# Reading the interface of a minibinder against a BrnT family toxin

The starting design was a 71-residue minibinder, modelled against a BrnT family toxin from Eggerthellaceae. All structures were computed and all effects on binding were judged from them, so nothing here was measured.

Target sequence: MRFEYDQAKSKANLEKHGIDFEEGQRLWGDRNYIQFLVRCRGEERHGILARYGGAVWLAVITYRGSRTRIISIRKATAKEVSIYDKANNR

Starting design: EEEEESEEEILKKVREEVKEEIKDMKKSVAKDIKEEDGDGGEEADIYLEFDDNVLKRILRNIYKKIKEEQQ

Modelled complex:
């Protein structure tokens, strides 16, 4: 998978949320990650819920051809962790 | 002896739980989009869709939990 992102936004994300977009690429290493569609005003984006470093994270992305553009990453809320667990609990 | 809920009543509870969790998730994601775009990202303007298999697992696990609570 090929990633792209705005460097200034990656740095701001590190300062605000404790993870930059280089480290955030490890979210896709979670074999149980969940992707979901996010549509707003006709624009399509996607959300990723994934476990990394003992926490569950939510990334907002868009696809640009064969590249995945990372827009933001933050820790999942308790409700989002619940969704992740229910999607992956056997 | 415990009272047993109908299948329809259980499925209604399942739908309500998923709907509430999705509503909270919409609110959080709308905030994320507003911060990135500066405009838009209202909860009412956000649509979330899970893959069918993922959604089925979520619904099944909620259903199992409710059934286990009834015994």
């Amino acid at each position: 998978m090929r990633f792209e992102y705005d460097q200034a936004k990656s740095k701001a994300n590190l300062e605000k949320h404790g993870i930059d977009f280089e480290e955030g690429q490890r979210l896709w290493g979670d074999r149980n990650y969940i992707q979901f569609l996010v549509r707003c005003r006709g624009e399509e984006r996607h959300g990723i819920l994934a476990r990394y470093g003992g926490a569950v994270w939510l990334a907002v992305i868009t696809y640009r051809g064969s590249r995945t553009r990372i827009i933001s990453i933050r820790k999942a809320t308790a409700k989002e962790v619940s969704i992740y667990d229910k999607a992956n609990n056997r | 002896e415990e009272e047993e809920e109908s299948e329809e009543e259980i499925l209604k509870k399942v739908r309500e739980e998923v709907k509430e969790e999705i509503k909270d998730m919409k609110k959080s994601v709308a905030k994320d989009i507003k911060e990135e775009d500066g405009d838009g990202g209202e909860e009412a303007d956000i649509y979330l869709e899970f893959d069918d298999n993922v959604l089925k697992r979520i619904l099944r696990n909620i259903y199992k939990k409710i059934k286990e609570e009834q015994q």

The binder's first helix lay across the target, with M25 and V29 on hydrophobic side chains and acidic residues meeting target lysines and arginines. Its strand paired with the target's through backbone hydrogen bonds, from binder Y47 to target R39 and binder E49 to target L37. Its second helix rested against target K86, A87 and N89.

## 1. Positions 33 and 51

Checked in silico, I to M at position 33 with D to L at position 51 looked like a downgrade from the starting design. Methionine settled against target C40 and R45, which isoleucine had only grazed, while the new loop leucine just reached target F36. However, binder L48 lost its packing on target V38, which may have outweighed those gains.

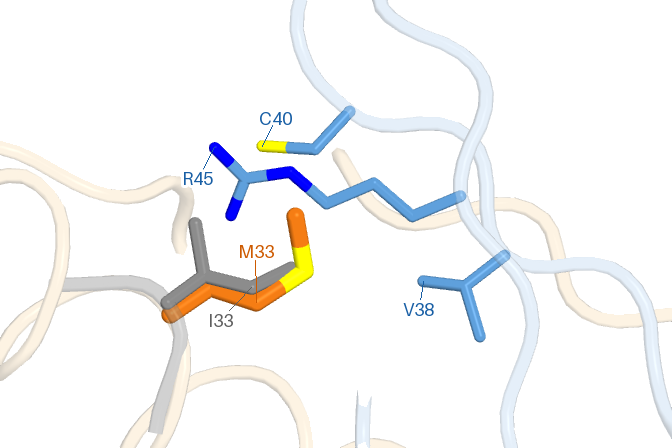
I to M at position 33 near target V38, C40 and R45, with the old side chain gray, the new one orange and target residues blue. Only one of the repeated predictions is pictured each time, with dashes for its possible hydrogen bonds; the text follows the consensus of the predictions, so the two can differ.

## 2. Positions 33 and 49

For I to A at position 33 with E to W at position 49, predicted binding was far lower. Alanine kept only a faint touch on target C40. Tryptophan retained glutamate's backbone bond and packing with target L37, so its bulk found no new partner. These modest changes did not explain so large a drop.

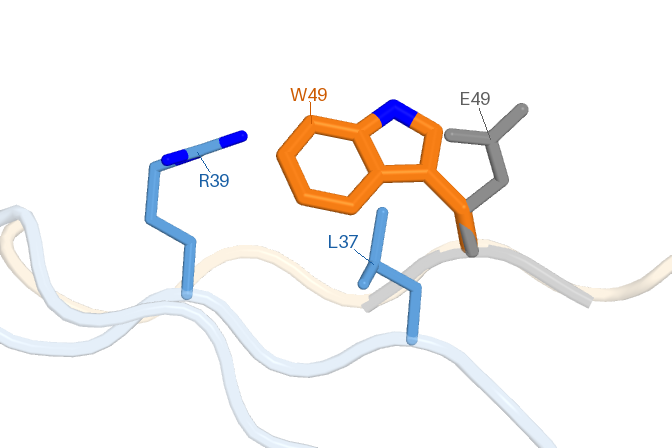
E to W at position 49, with target L37 and R39.

## 3. Positions 29 and 65

The predicted effect of V to I at position 29 with K to D at position 65 was favorable. Valine had packed only on target V38; the larger isoleucine also reached target F36 and L58. Aspartate replaced a positive charge near target K86, though it made little contact. Fuller hydrophobic packing and better charge matching were both plausible causes. This candidate became the running best.

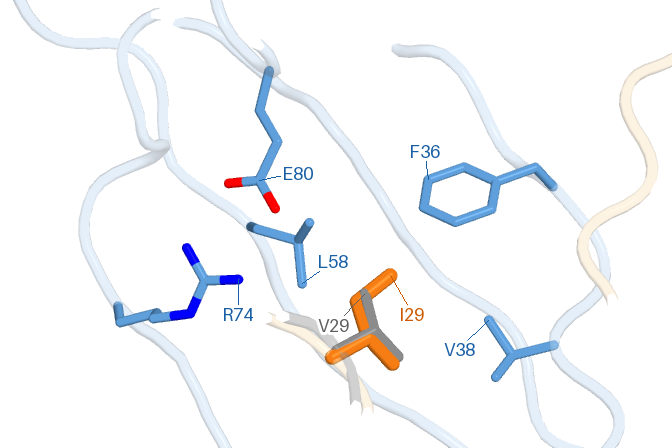
V to I at position 29, with target F36, V38 and L58.

## 4. Positions 25 and 33

In silico, M to R at position 25 with I to G at position 33 looked like a large downgrade. Methionine had nestled against target F36, E80 and I83, and isoleucine against target R45. The candidate could not be placed reliably, leaving its contacts unknown. A charge in a largely hydrophobic site, or a helix loosened by glycine, could have been responsible.

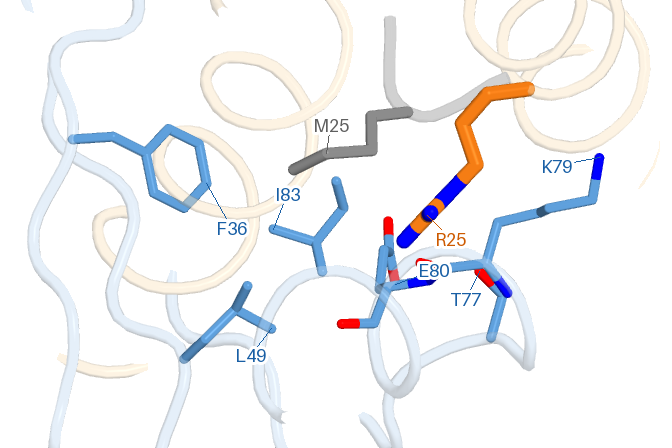
M to R at position 25, laid onto the earlier design's pose, with target F36, E80 and I83.

## 5. Positions 20 and 36

With E to R at position 20 and E to Y at position 36, predicted binding held steady. Position 20 lost only a marginal touch on target K79. Tyrosine gave up glutamate's salt bridge to target K9, but packed on that lysine and hydrogen-bonded to target R69, perhaps an even trade.

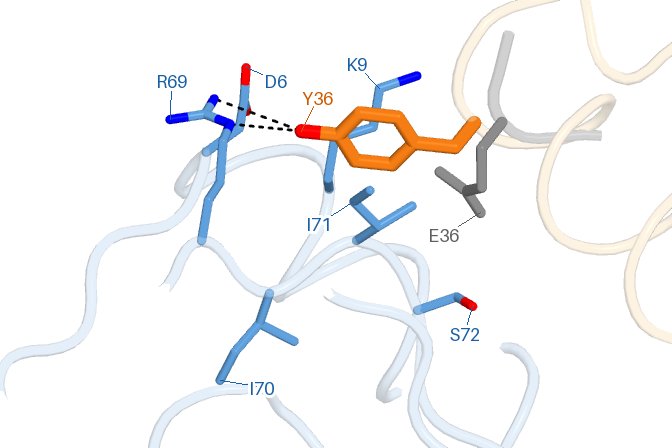
E to Y at position 36, with target K9, R69, I71 and S72.

## 6. Positions 49 and 59

E to G at position 49 with L to I at position 59 was predicted to be neutral. Glycine lost the packing on target L37 but kept the backbone hydrogen bond, suggesting that strand pairing mattered more here than the side chain. Neither residue at position 59 engaged the target consistently.

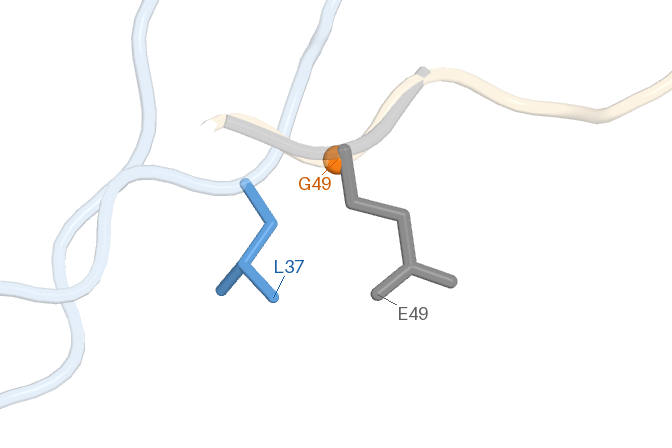
E to G at position 49, with target L37.

## 7. Positions 36 and 61

Modelling E to Q at position 36 with N to G at position 61 showed little overall change. Glutamine preserved the packing on target I71 and S72 without the salt bridge to target K9. Glycine lost asparagine's hydrogen bonds to the backbone of target K86 and N89. These polar links appeared dispensable.

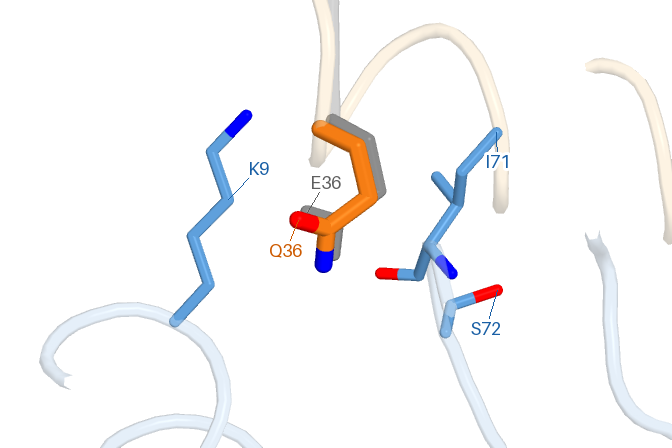
E to Q at position 36, with target K9, I71 and S72.

## 8. Positions 28 and 48

For S to R at position 28 with L to I at position 48, computed binding stayed level. Arginine packed on target T77, which serine had only brushed. Isoleucine kept leucine's contact with target F36 but not V38. Losing that contact was therefore not always costly, weakening it as the sole explanation for candidate 1.

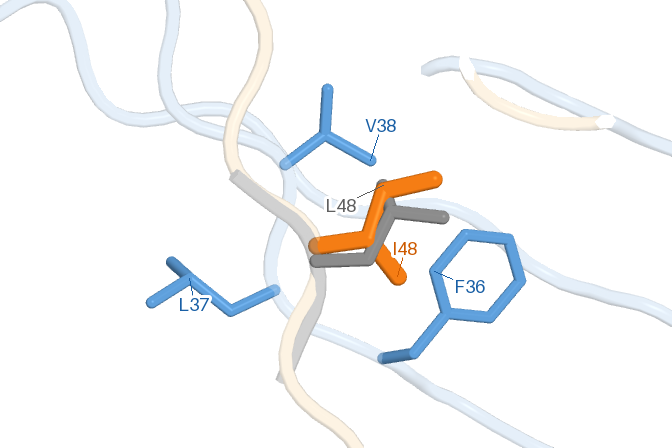
L to I at position 48, with target F36 and V38.

## 9. Positions 47 and 65

The modelled effect of Y to F at position 47 with D to N at position 65 was neutral. Phenylalanine kept the backbone bond to target R39, though tyrosine's packing on target L37 and R39 faded. Asparagine skimmed target K86 as aspartate had, suggesting that position 65 did not need a negative charge.

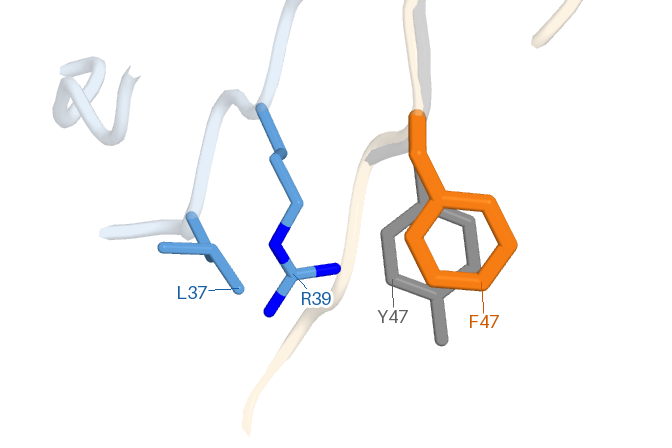
Y to F at position 47, with target L37 and R39.

## 10. Positions 17 and 62

Checked computationally, E to M at position 17 with I to P at position 62 looked like a major step down. Both positions let go of target K86, ending glutamate's salt bridge and isoleucine's packing. That bridge had also vanished in candidates 5 and 7 without evident cost, so proline was the likelier cause: it lacks the backbone hydrogen a helix needs.

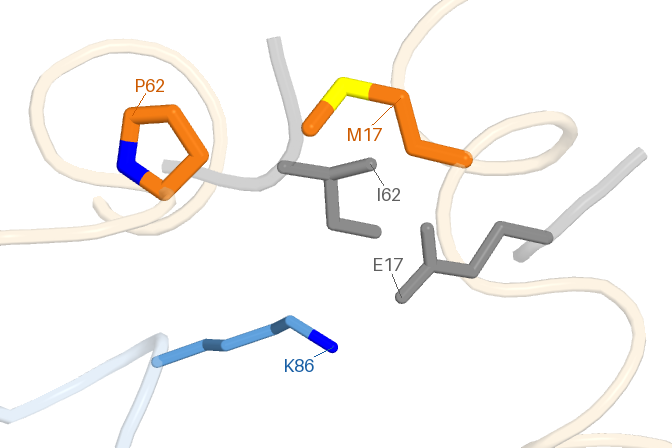
I to P at position 62 and E to M at position 17, with target K86.

## 11. Positions 47 and 60

With Y to R at position 47 and R to S at position 60, expected binding was about the same. Arginine lost tyrosine's packing but maintained the backbone bond to target R39, again pointing to a tolerant strand position. Serine surrendered only fleeting contacts with target N89 and R90.

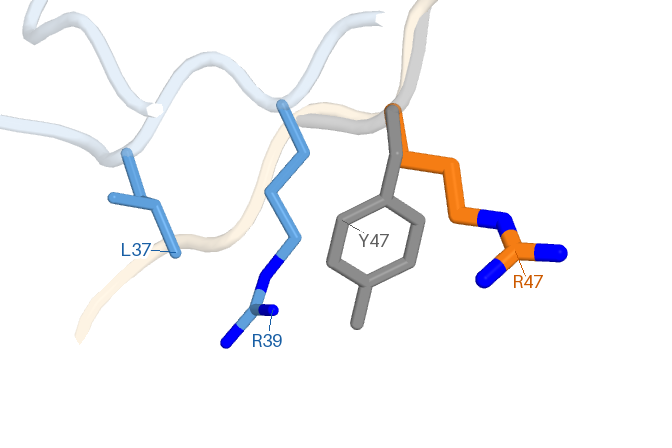
Y to R at position 47, with target L37 and R39.

## 12. Positions 33 and 57

I to D at position 33 with R to Q at position 57 was predicted to be unfavorable. Aspartate replaced isoleucine's packing on target R45 with salt bridges to target R41 and R45. Glutamine's hydrogen bond went to target N89, where arginine's had gone to the backbone of target A87. Binder E36 also slipped off target I71 and S72. The new bridges may not have repaid the lost packing and aspartate's poor fit to a helix.

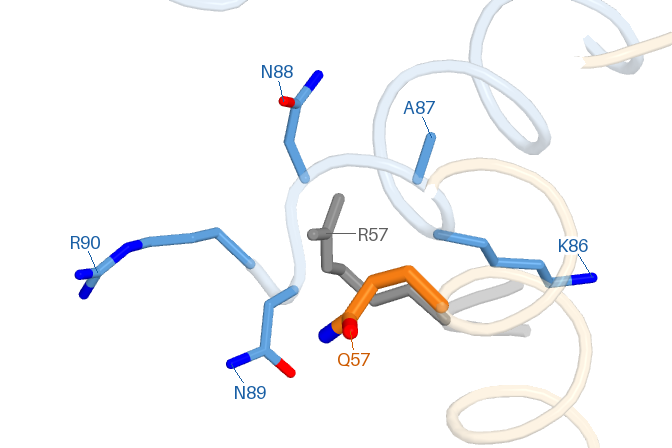
R to Q at position 57, with target A87 and N89.

## 13. Positions 21 and 41

In silico, E to L at position 21 with G to I at position 41 looked like an upgrade. Leucine gave up glutamate's salt bridge to target K86, kept target I83 and added packing on target K79, whose long hydrocarbon stem suits a nonpolar neighbor. Isoleucine packed on target C40, which glycine had scarcely reached. Either added contact could have helped, and this candidate became the running best.

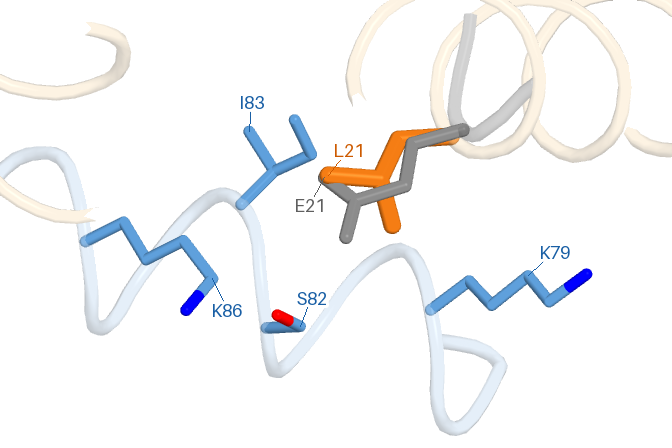
E to L at position 21, with target K79, I83 and K86.

## 14. Positions 25 and 58

For M to A at position 25 with I to M at position 58, predicted binding was steady. Alanine lost target F36 and I83, keeping only E80, while the new methionine covered target I83, K86 and A87 as isoleucine had. Fresh packing by binder L21 on target S82 and binder V54 on target I34 may have compensated.

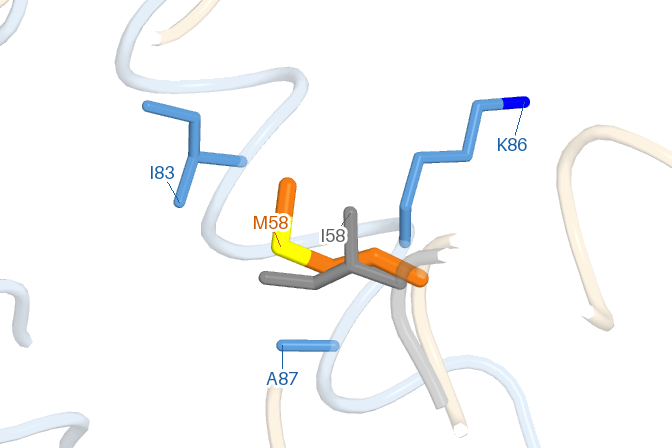
I to M at position 58, with target I83, K86 and A87.

## 15. Positions 33 and 62

The computed effect of I to L at position 33 with I to T at position 62 was neutral. Leucine kept the packing on target R45 and added C40, apparently a fair substitute. Threonine exchanged packing on target K86 for a hydrogen bond. This tolerance supported the inference that candidate 10 suffered from proline rather than from losing isoleucine.

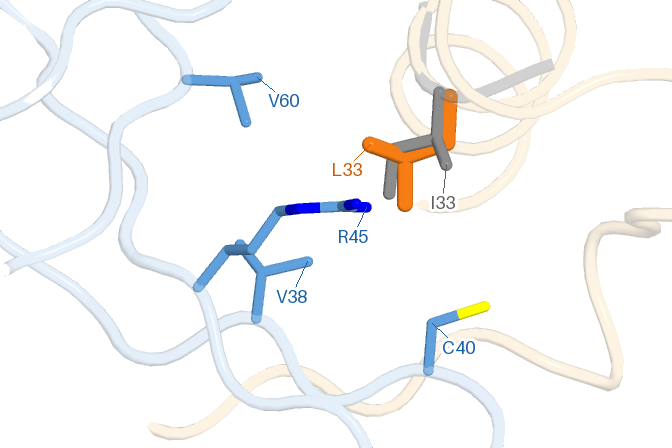
I to L at position 33, with target C40 and R45.

## 16. Positions 49 and 58

Modelled together, E to G at position 49 and I to M at position 58 looked like a wash. Glycine again shed the packing on target L37 while preserving the backbone bond, and methionine again matched isoleucine's contacts. Both positions appeared to have some latitude.

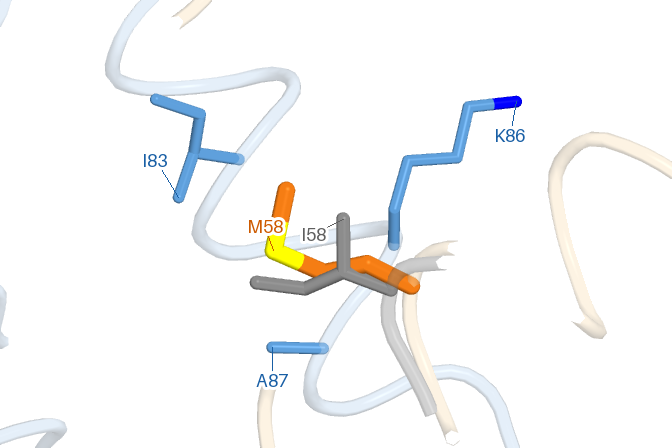
I to M at position 58, with target I83, K86 and A87.

## The resulting design

Candidate 13 was the overall best, with a confidently modelled interface and better predicted binding than the start. It carried V to I at position 29, K to D at position 65, E to L at position 21 and G to I at position 41.

Final design: EEEEESEEEILKKVREEVKELIKDMKKSIAKDIKEEDGDGIEEADIYLEFDDNVLKRILRNIYKDIKEEQQ

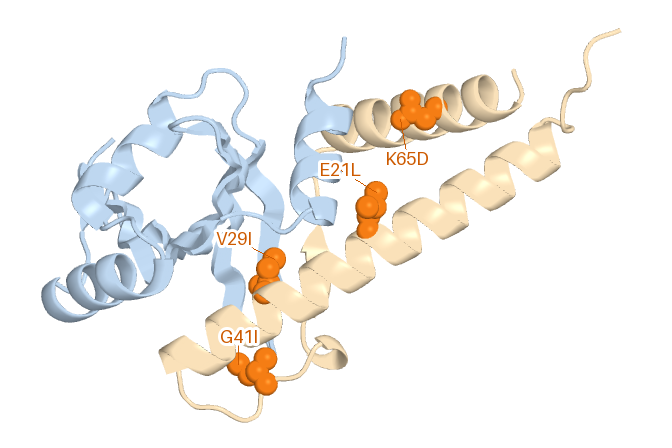
The whole final complex, with the target pale blue, the binder pale orange and side chains that differ from the start as orange spheres.

## What this target wants

The predictions favored hydrophobic coverage: binder I29 on target F36, V38 and L58, L21 on target K79 and I83, and I41 on target C40. Binder M25, L48, F50 and I58 completed that surface, with some room for other nonpolar residues at 25, 48 and 58. Because substitutions came in pairs, individual credit remained uncertain.

Binder positions 47 and 49 appeared to need backbone pairing more than particular side chains. Acidic D32, E35 and D37 matched target R74, K16 and R45 but were never varied, while the charges at 36 and 65 seemed optional.

The predictions favored keeping isoleucine or leucine at position 33, since every other residue tried there belonged to a poorer candidate. They also argued against proline in the second helix and, less certainly, arginine at 25, tryptophan at 49, leucine at 51 and glutamine at 57.